# Nanobody swaps against leucine-rich repeat-containing protein 20

Target, leucine-rich repeat-containing protein 20 from Parachela (possibly a single domain): MAAAGVAVTRVVRRCHEGQRSQNLDLSACTLKSFPDAVYFLLRNTRLLSCMLEQNQITKIPPKFFFNFNALTVLNLRSNRLTSLPDEVSRIGDLRILDISANRFTDFPHVVIHMPKIQVVLAQENEITEVDTADLKSASRSLKQINLQKNPLSRQTHFQLERLTNERALTFDVSCSPYIENFADVD

Starting nanobody, numbered sequentially along the chain: QVQLVESGGGLVQAGGSLRLSCAASGFTSDLYEEAWYRQAPGKEREWVAAIWSGGGNIRYADSVKGRFTISRDNAKNTVYLQMNSLKPEDTAVYYCNVEVINLRPPSENYWGQGTQVTVSA

This is the structural model for those sequences.
Amino acid sequence: MAAAGVAVTRVVRRCHEGQRSQNLDLSACTLKSFPDAVYFLLRNTRLLSCMLEQNQITKIPPKFFFNFNALTVLNLRSNRLTSLPDEVSRIGDLRILDISANRFTDFPHVVIHMPKIQVVLAQENEITEVDTADLKSASRSLKQINLQKNPLSRQTHFQLERLTNERALTFDVSCSPYIENFADVD
Amino acid sequence: QVQLVESGGGLVQAGGSLRLSCAASGFTSDLYEEAWYRQAPGKEREWVAAIWSGGGNIRYADSVKGRFTISRDNAKNTVYLQMNSLKPEDTAVYYCNVEVINLRPPSENYWGQGTQVTVSA
């Protein structure tokens, strides 16, 4: 059996399972992009969850969010993503977003304002800055943001610590301890 | 296996205080919410308060705001409900609930057996 034939058969089988269960599992499928065939195979399915972890995906096209707008869970962990399109906000029932272990340099602030969002897992990225004023206006449904193992700037670290001490946020934010670069003396 | 053990119920006069405890064990996820519910005789079970596993996102039903405080001790994996200024209307069986958030729906819900709180006039 050719390797390409096995890969296509696996995606088709996973889509058929997703039709039945409303949960699509395309994890660990060596995907470099979201397969266009999935839009056709699942055109009449109201998906509730989509598992895409452990692939090599570099972007999620806006079409995805228009087609699968009933998702409550989206797992994109362990891919090569640098951003999400603003169209992610079309998933009005999204509760859980996992973008951990990717290559994000900016936190996708649009997500924390989604009306039912509860958990945003963003650990193990390259995020340096977070707009801490924007965190104060996050949706009331939000329970946790995980920012551990990101190279957060000193300013962002300081602001997050201040917000925590003042109890200014209604949700938990976790981040790694700040490690100071020491070379400031003449 | 998941186990929830409530304690701290009892009889108290109106205006008094009680502290309920719920010790949780047997689940491995750190994505969960702990809540207290109550059910008075002849009424439906109603939500009272909730706290996220990390200690944040604390929420209260309007009927208990300002009188009840939910908190947790992460070291003991125990959640507490401090009930002050108790009223006869607070009389109910109080249930501990844990909702484990799964990346594959549906979420899992676990319930304790309940503890009786009785508030005399």

All structures and binding outcomes here are computed predictions, not measurements.

## p.Gly55Arg, p.Arg59Ala, p.Pro105Asp

With p.Gly55Arg, p.Arg59Ala and p.Pro105Asp in place, the binder is predicted to bind worse than its parent, the starting nanobody. In CDR2, Arg55 gains a salt bridge to target Asp172 but approaches the like-charged Arg167, while Ala59 removes a potential repulsion with target Lys143. In CDR3, Asp105 gives up proline's packing on target Ser49 and Val73. Binder Leu31 and Trp52 also lose contact with target Leu121 and Gln144, respectively, and these losses may outweigh the new charge pair.

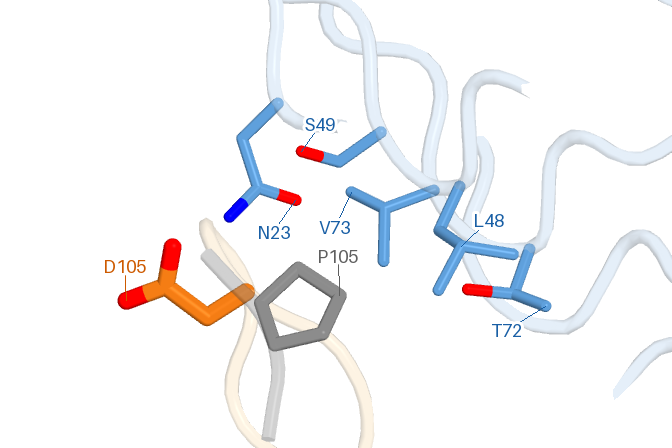
The p.Pro105Asp swap near target Ser49 and Val73, with the old side chain gray, the new one orange and target residues blue. Throughout, dashed lines are the polar contacts of just the one model drawn; a bond that most other predictions lack is treated as absent in the text.

## p.Ser29Phe, p.Leu31Asn, p.Glu34His

As a result of p.Ser29Phe, p.Leu31Asn and p.Glu34His, predicted affinity falls sharply. CDR1 positions 29 and 34 make no lasting contact before or after. Leu31 packs against target Leu121, whereas polar Asn31 only grazes that area, and binder Asn57 loses its hydrogen bond to target Lys143. Reduced hydrophobic contact is a plausible cause, though not an isolated one.

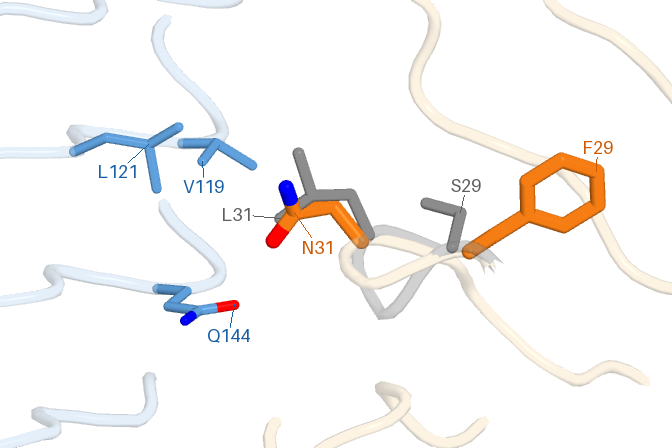
The p.Leu31Asn and p.Ser29Phe swaps, with target Val119, Leu121 and Gln144.

## p.Gly54Thr, p.Gly55Val, p.Ser107Leu

The design carrying p.Gly54Thr, p.Gly55Val and p.Ser107Leu is modelled as looser than the parent. Thr54 adds a hydrogen bond to target Asp172 and Leu107 settles against target Arg95, while Val55 finds no partner. However, binder Trp52 loses packing on target Gln144, and binder Gly56 and Asn57 lose hydrogen bonds to Asp172 and Lys143. Replacing flexible glycines with branched residues may distort CDR2.

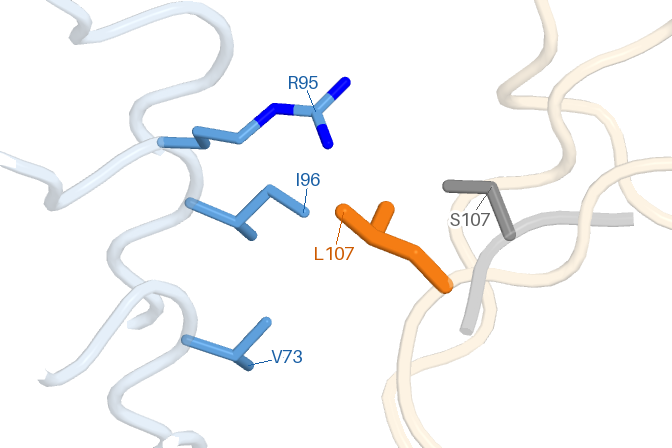
The p.Ser107Leu swap, with target Val73, Arg95 and Ile96.

## p.Gly54Ser, p.Asn57Leu, p.Ser107Pro

With p.Gly54Ser, p.Asn57Leu and p.Ser107Pro, the binder appears in the model to fall far short of the parent. Asn57 hydrogen-bonds to target Lys143 and the backbone of Leu142 and Thr170. Leucine has no polar side-chain group and merely packs on Lys143, Phe171 and Asp172, probably leaving CDR2 poorly anchored. Ser54 bonds to target Asp172, but binder Gly56 stops doing so, and Pro107 only brushes target Arg95.

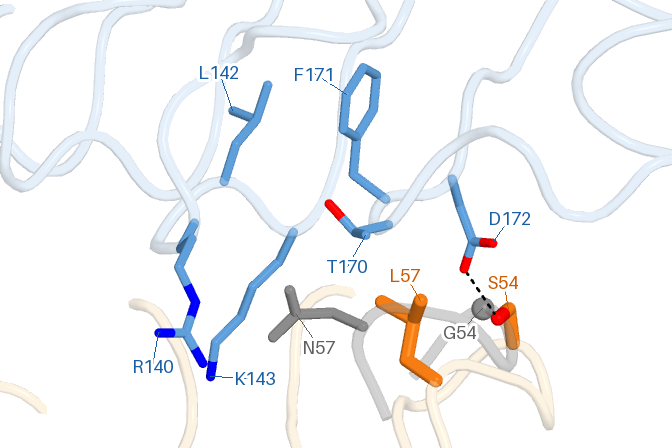
The p.Asn57Leu and p.Gly54Ser swaps, with target Leu142, Lys143, Thr170, Phe171 and Asp172.

## p.Gly56Asp, p.Leu103Lys, p.Arg104Met

Together, p.Gly56Asp, p.Leu103Lys and p.Arg104Met are a large loss for predicted binding. No reliable complex emerges, so only the parent's contacts offer clues. Asp56 adds negative charge where glycine bonds to target Asp172, Lys103 puts charge where leucine packs on target Ile96, and Met104 cannot reproduce arginine's salt bridge to target Asp25. Any of these could contribute.

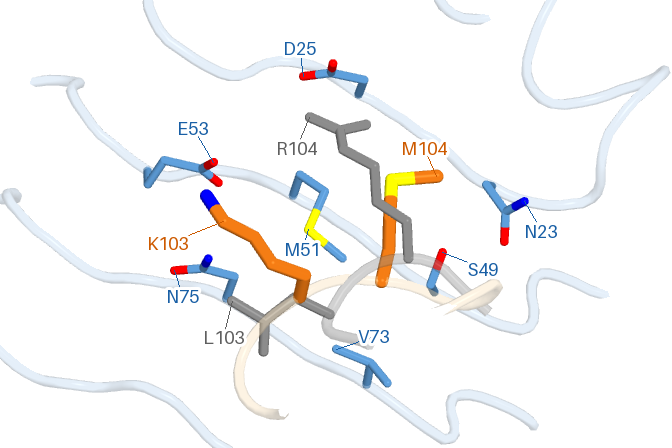
The p.Arg104Met and p.Leu103Lys swaps, with target Asp25, Met51, Glu53 and Asn75.

## p.Pro105Arg

For p.Pro105Arg, predicted binding is up. Arg105 only skims target Asn23, Ser49 and Val73, giving up proline's packing, but its neighbours gain. The backbones of binder Leu103 and Arg104 now bond to target Asn75 and Ser49, and binder Pro106 packs on target Leu48. Although Leu31 and Leu103 lose packing on target Leu121 and Ile96, respectively, CDR3 seems to seat better. Removing proline may not be sufficient, since the earlier Asp105 combination fares worse. This design becomes the parent.

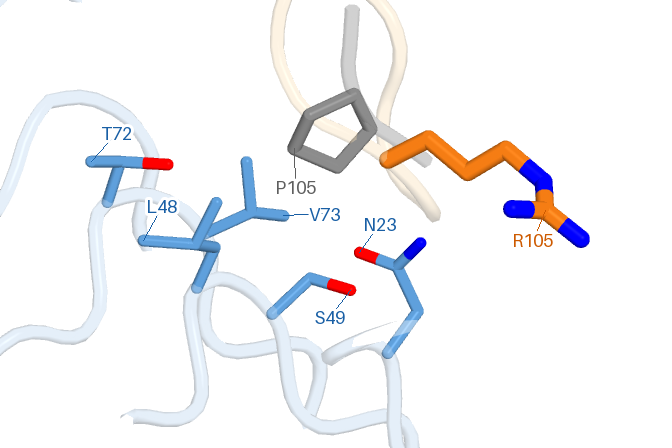
The p.Pro105Arg swap, with target Asn23, Leu48, Ser49 and Val73.

## p.Leu103Trp

With p.Leu103Trp in place, the binder is expected to bind much worse. The indole keeps leucine's contact with target Leu121 and also reaches Met51, Val73, Ile96 and Asp98. Yet the backbone bonds from binder positions 103 and 104 to target Asn75 and Ser49 disappear. The bulky ring probably displaces the loop, so broader packing brings no net benefit.

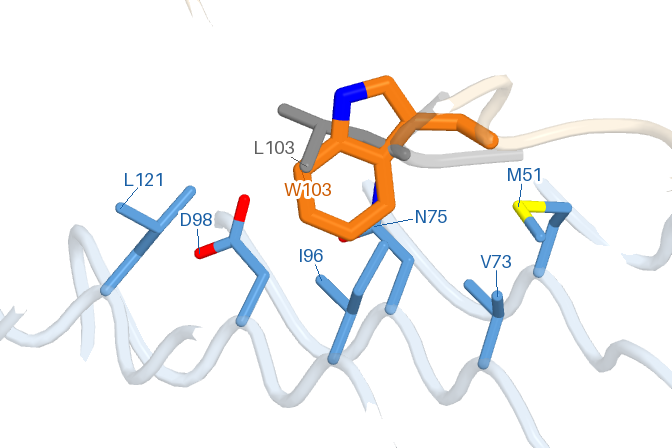
The p.Leu103Trp swap, with target Met51, Val73, Asn75, Ile96, Asp98 and Leu121.

## p.Asn57Pro, p.Glu99Trp, p.Leu103Tyr

Following p.Asn57Pro, p.Glu99Trp and p.Leu103Tyr, computed affinity drops steeply, and no dependable binding mode is found. Pro57 lacks the amide with which asparagine bonds to target Lys143 and Thr170, and Trp99 lacks the charge that pairs glutamate with target Arg95. Tyr103 again puts a ring near target Asn75 and Leu121. Their effects cannot be separated.

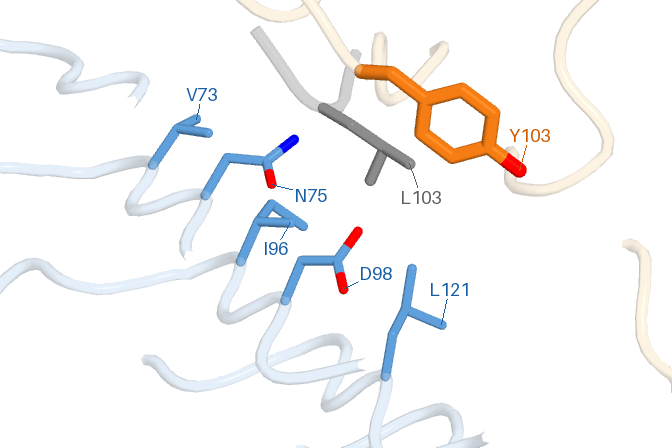
The p.Leu103Tyr swap laid onto the parent's pose, with target Asn75, Ile96 and Leu121.

## p.Pro106His

The p.Pro106His design is predicted to be looser than the parent. Proline packs on target Leu48, whereas histidine makes no stable contact, and the backbone bond from binder Arg104 to target Ser49 goes too. Proline's rigid, nonpolar ring likely both covers Leu48 and holds the loop in shape.

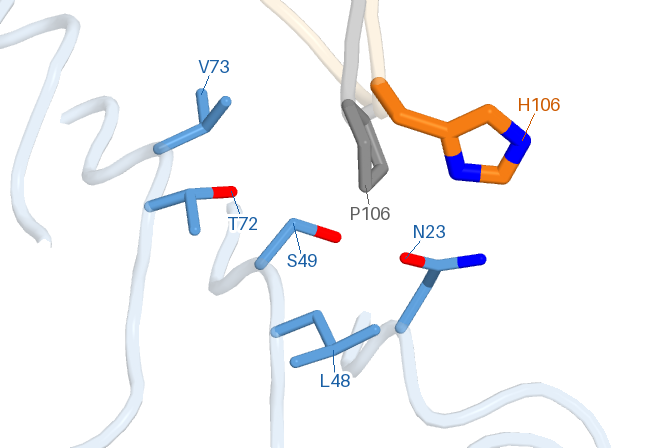
The p.Pro106His swap, with target Leu48 and Ser49.

## p.Asn102His, p.Arg105Asn, p.Pro106Arg

With p.Asn102His, p.Arg105Asn and p.Pro106Arg, the modelled binder underperforms the parent. Position 102 stays peripheral, while Asn105 and Arg106 hold no contact, forfeiting the packing on target Leu48. Binder Arg104 gains a bond to target Ser27 and Leu103 regains Ile96, but Leu103 loses its bond to target Asn75 and Glu99 its salt bridge to target Arg95. This again suggests that Pro106 helps position CDR3.

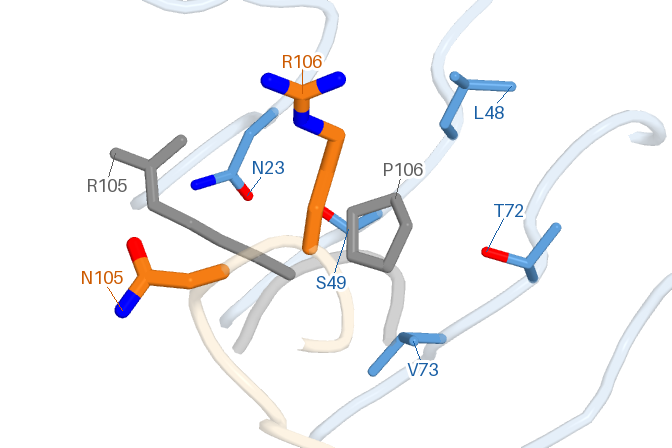
The p.Pro106Arg and p.Arg105Asn swaps, with target Asn23, Leu48, Ser49 and Val73.

## p.Gly56Pro

The p.Gly56Pro swap makes little difference to predicted binding. Glycine's backbone bond to target Asp172 gives way to packing on Thr170, Phe171 and Asp172, and binder Arg105 now rests on target Asn23. The exchange appears roughly even, and the parent is retained.

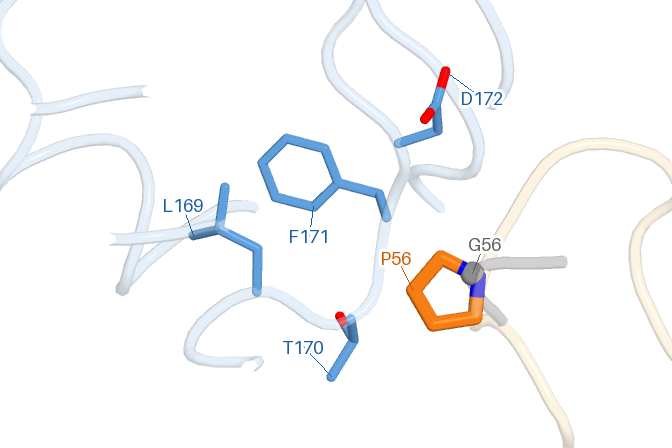
The p.Gly56Pro swap, with target Thr170, Phe171 and Asp172.

## p.Leu31Phe, p.Gly54Ala, p.Ile101Leu

For p.Leu31Phe, p.Gly54Ala and p.Ile101Leu, the computed result is stronger binding. Where the parent's Leu31 only grazes the target, Phe31 packs on Val119 and Leu121. Ala54 rests its methyl on target Thr170, and residue 101 shifts from target Ile96 to Gln118, while binder Leu103 recovers Ile96. Binder Asn57 trades a bond to the backbone of target Thr170 for one to Ala168, and Trp52 loses packing on target Gln144. Better nonpolar coverage plausibly explains the gain, and all three swaps pass into the new parent.

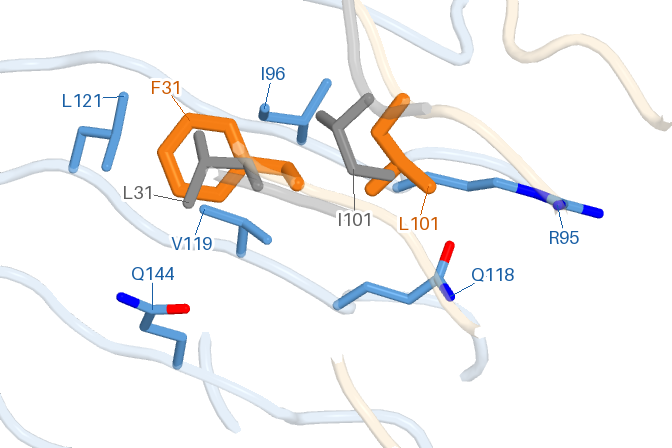
The p.Leu31Phe and p.Ile101Leu swaps, with target Ile96, Gln118, Val119 and Leu121.

## p.Trp52Leu, p.Glu99Leu, p.Leu101Asn

With p.Trp52Leu, p.Glu99Leu and p.Leu101Asn in place, predicted binding is far worse, and the binder cannot be placed reliably. Trp52 packs on target Val119 and Lys143 and hydrogen-bonds to Gln144, a dual role leucine cannot fill. Leu99 cannot form a salt bridge with target Arg95, and Asn101 replaces a nonpolar side chain resting on target Gln118. Each is a possible cause.

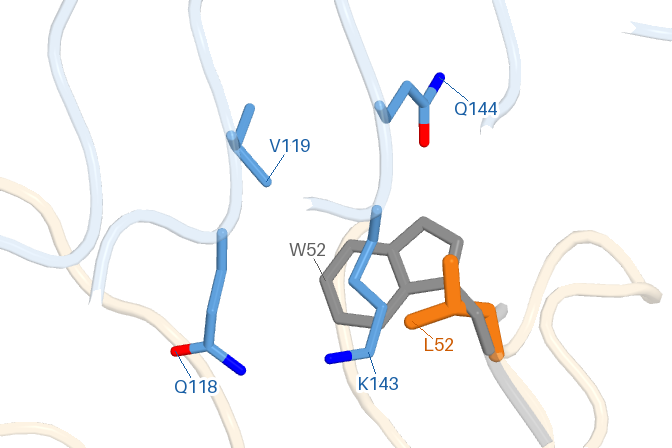
The p.Trp52Leu swap laid onto the parent's pose, with target Val119, Lys143 and Gln144.

## p.Thr28Asp, p.Glu34Thr, p.Ser107Pro

As a result of p.Thr28Asp, p.Glu34Thr and p.Ser107Pro, predicted affinity increases. Positions 28 and 34 remain off the interface. Pro107 packs on target Thr72 and Arg95, improving on serine's glancing contact, while binder Phe31 adds target Gln144 and Leu101 adds target Ile96. Proline may steady CDR3, but it also occurs in the much weaker Leu57 design, so any benefit seems to depend on context. All three swaps are carried forward.

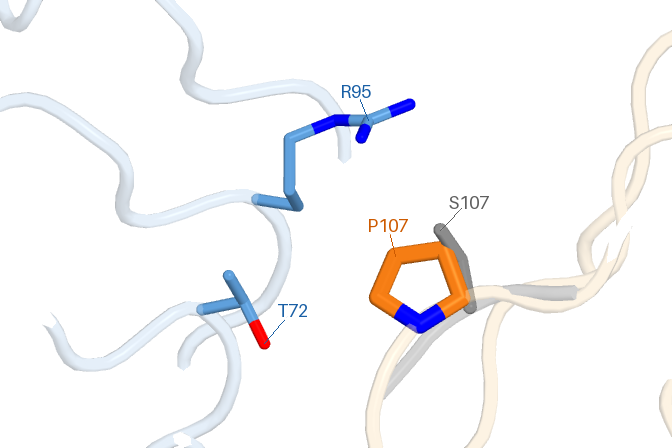
The p.Ser107Pro swap, with target Thr72 and Arg95.

## p.Glu99Tyr

The p.Glu99Tyr design is computed to bind less tightly than the parent. Tyrosine hydrogen-bonds to and packs on target Arg95, and binder Leu101 gains target Val119, but glutamate's salt bridge is gone. This single swap suggests that Arg95 prefers an opposite charge to a neutral partner.

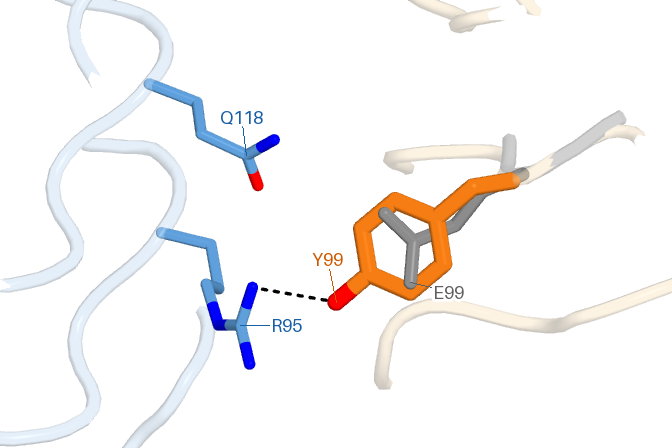
The p.Glu99Tyr swap, with target Arg95 and Gln118.

## p.Asp28Thr, p.Ala54Ser, p.Ile58Thr

With p.Asp28Thr, p.Ala54Ser and p.Ile58Thr, the binder is predicted to roughly match the parent, which is kept. Ser54 replaces packing on target Thr170 with a hydrogen bond, and positions 28 and 58 stay out of contact. Binder Asn57 loses its bond to target Ala168, and Arg59 nears the like-charged target Arg140. Asp28 appears dispensable, and position 54 seems to accept either small residue.

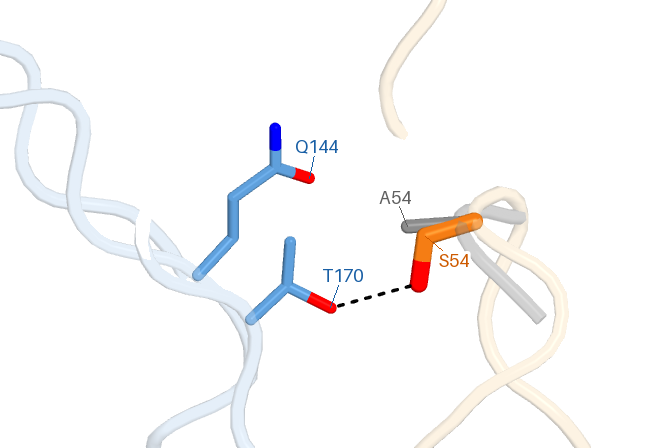
The p.Ala54Ser swap, with target Gln144 and Thr170.

## p.Phe31Asn, p.Ala54Tyr, p.Leu103Thr

Combined, p.Phe31Asn, p.Ala54Tyr and p.Leu103Thr are a loss for modelled binding. Asn31 retains only target Val119, giving up Ile96, Leu121 and Gln144, and Tyr54 leaves target Thr170 for Gln144. Thr103 bonds to target Asn75 and packs on Ile96 and Asp98, but no longer on Leu121. Binder Asn57 also regains bonds to target Lys143 and Thr170 while losing Ala168. The polar gains apparently cannot offset the thinner hydrophobic packing.

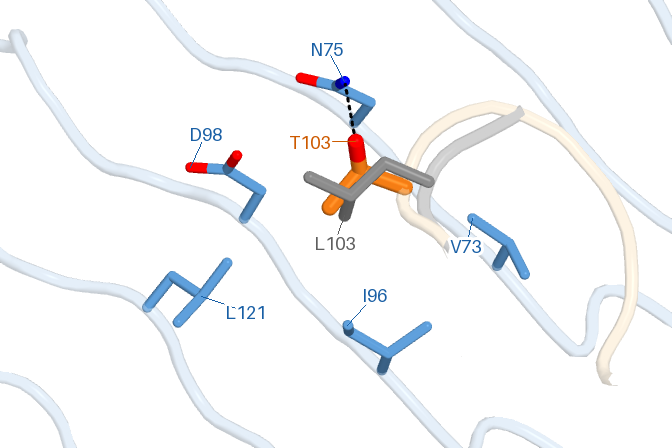
The p.Leu103Thr swap, with target Asn75, Ile96, Asp98 and Leu121.

## p.Gly55Tyr, p.Arg104Met, p.Pro106Gly

For p.Gly55Tyr, p.Arg104Met and p.Pro106Gly, predicted binding is far down. Tyr55 and Met104 make backbone bonds to target Thr170 and Ser49. Met104 still packs on target Met51 but lacks arginine's salt bridges to Asp25 and Glu53, and Gly106 abandons target Leu48. Binder Phe31 and Leu103 lose target Ile96 and Leu121, respectively. Lost charge pairing and a more flexible CDR3 probably both contribute.

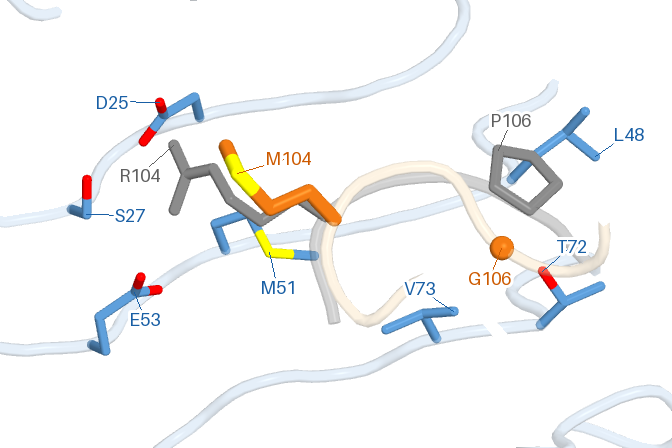
The p.Arg104Met and p.Pro106Gly swaps, with target Asp25, Leu48, Met51 and Glu53.

## Final design and target preferences

The best design combines p.Thr28Asp, p.Leu31Phe, p.Glu34Thr, p.Gly54Ala, p.Ile101Leu, p.Pro105Arg and p.Ser107Pro. It is predicted to bind far better than the starting nanobody, with a confidently modelled interface.

Final sequence: QVQLVESGGGLVQAGGSLRLSCAASGFDSDFYETAWYRQAPGKEREWVAAIWSAGGNIRYADSVKGRFTISRDNAKNTVYLQMNSLKPEDTAVYYCNVEVLNLRRPPENYWGQGTQVTVSA

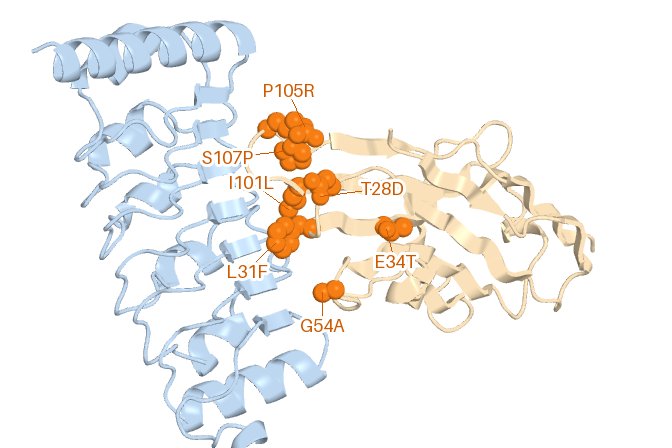
The final complex, with the target pale blue, the binder pale orange and side chains that differ from the start as orange spheres.

The predictions favor nonpolar coverage of the target strands around Ile96, Val119 and Leu121, supplied by binder Phe31, Trp52, Leu101 and Leu103. Around this patch they favor complementary charges: binder Arg104 against target Asp25 and Glu53, Glu99 against target Arg95, and Glu33 against target Lys143, although Glu33 is never varied. In CDR2, they favor a small residue at 54 and asparagine at 57, which bonds to the target backbone, finally at Arg167 and Ala168. In CDR3, they favor Arg105 followed by prolines that rest on target Leu48, Thr72 and Arg95.

The clearest things to avoid, each shown by a single swap, are tryptophan at binder position 103, histidine at 106 and tyrosine at 99. Combined swaps also argue against asparagine at 31, larger residues at 55 and replacing Trp52, Asn57 or Arg104. Added contacts tend not to improve predicted binding when they cost a salt bridge or unseat a loop.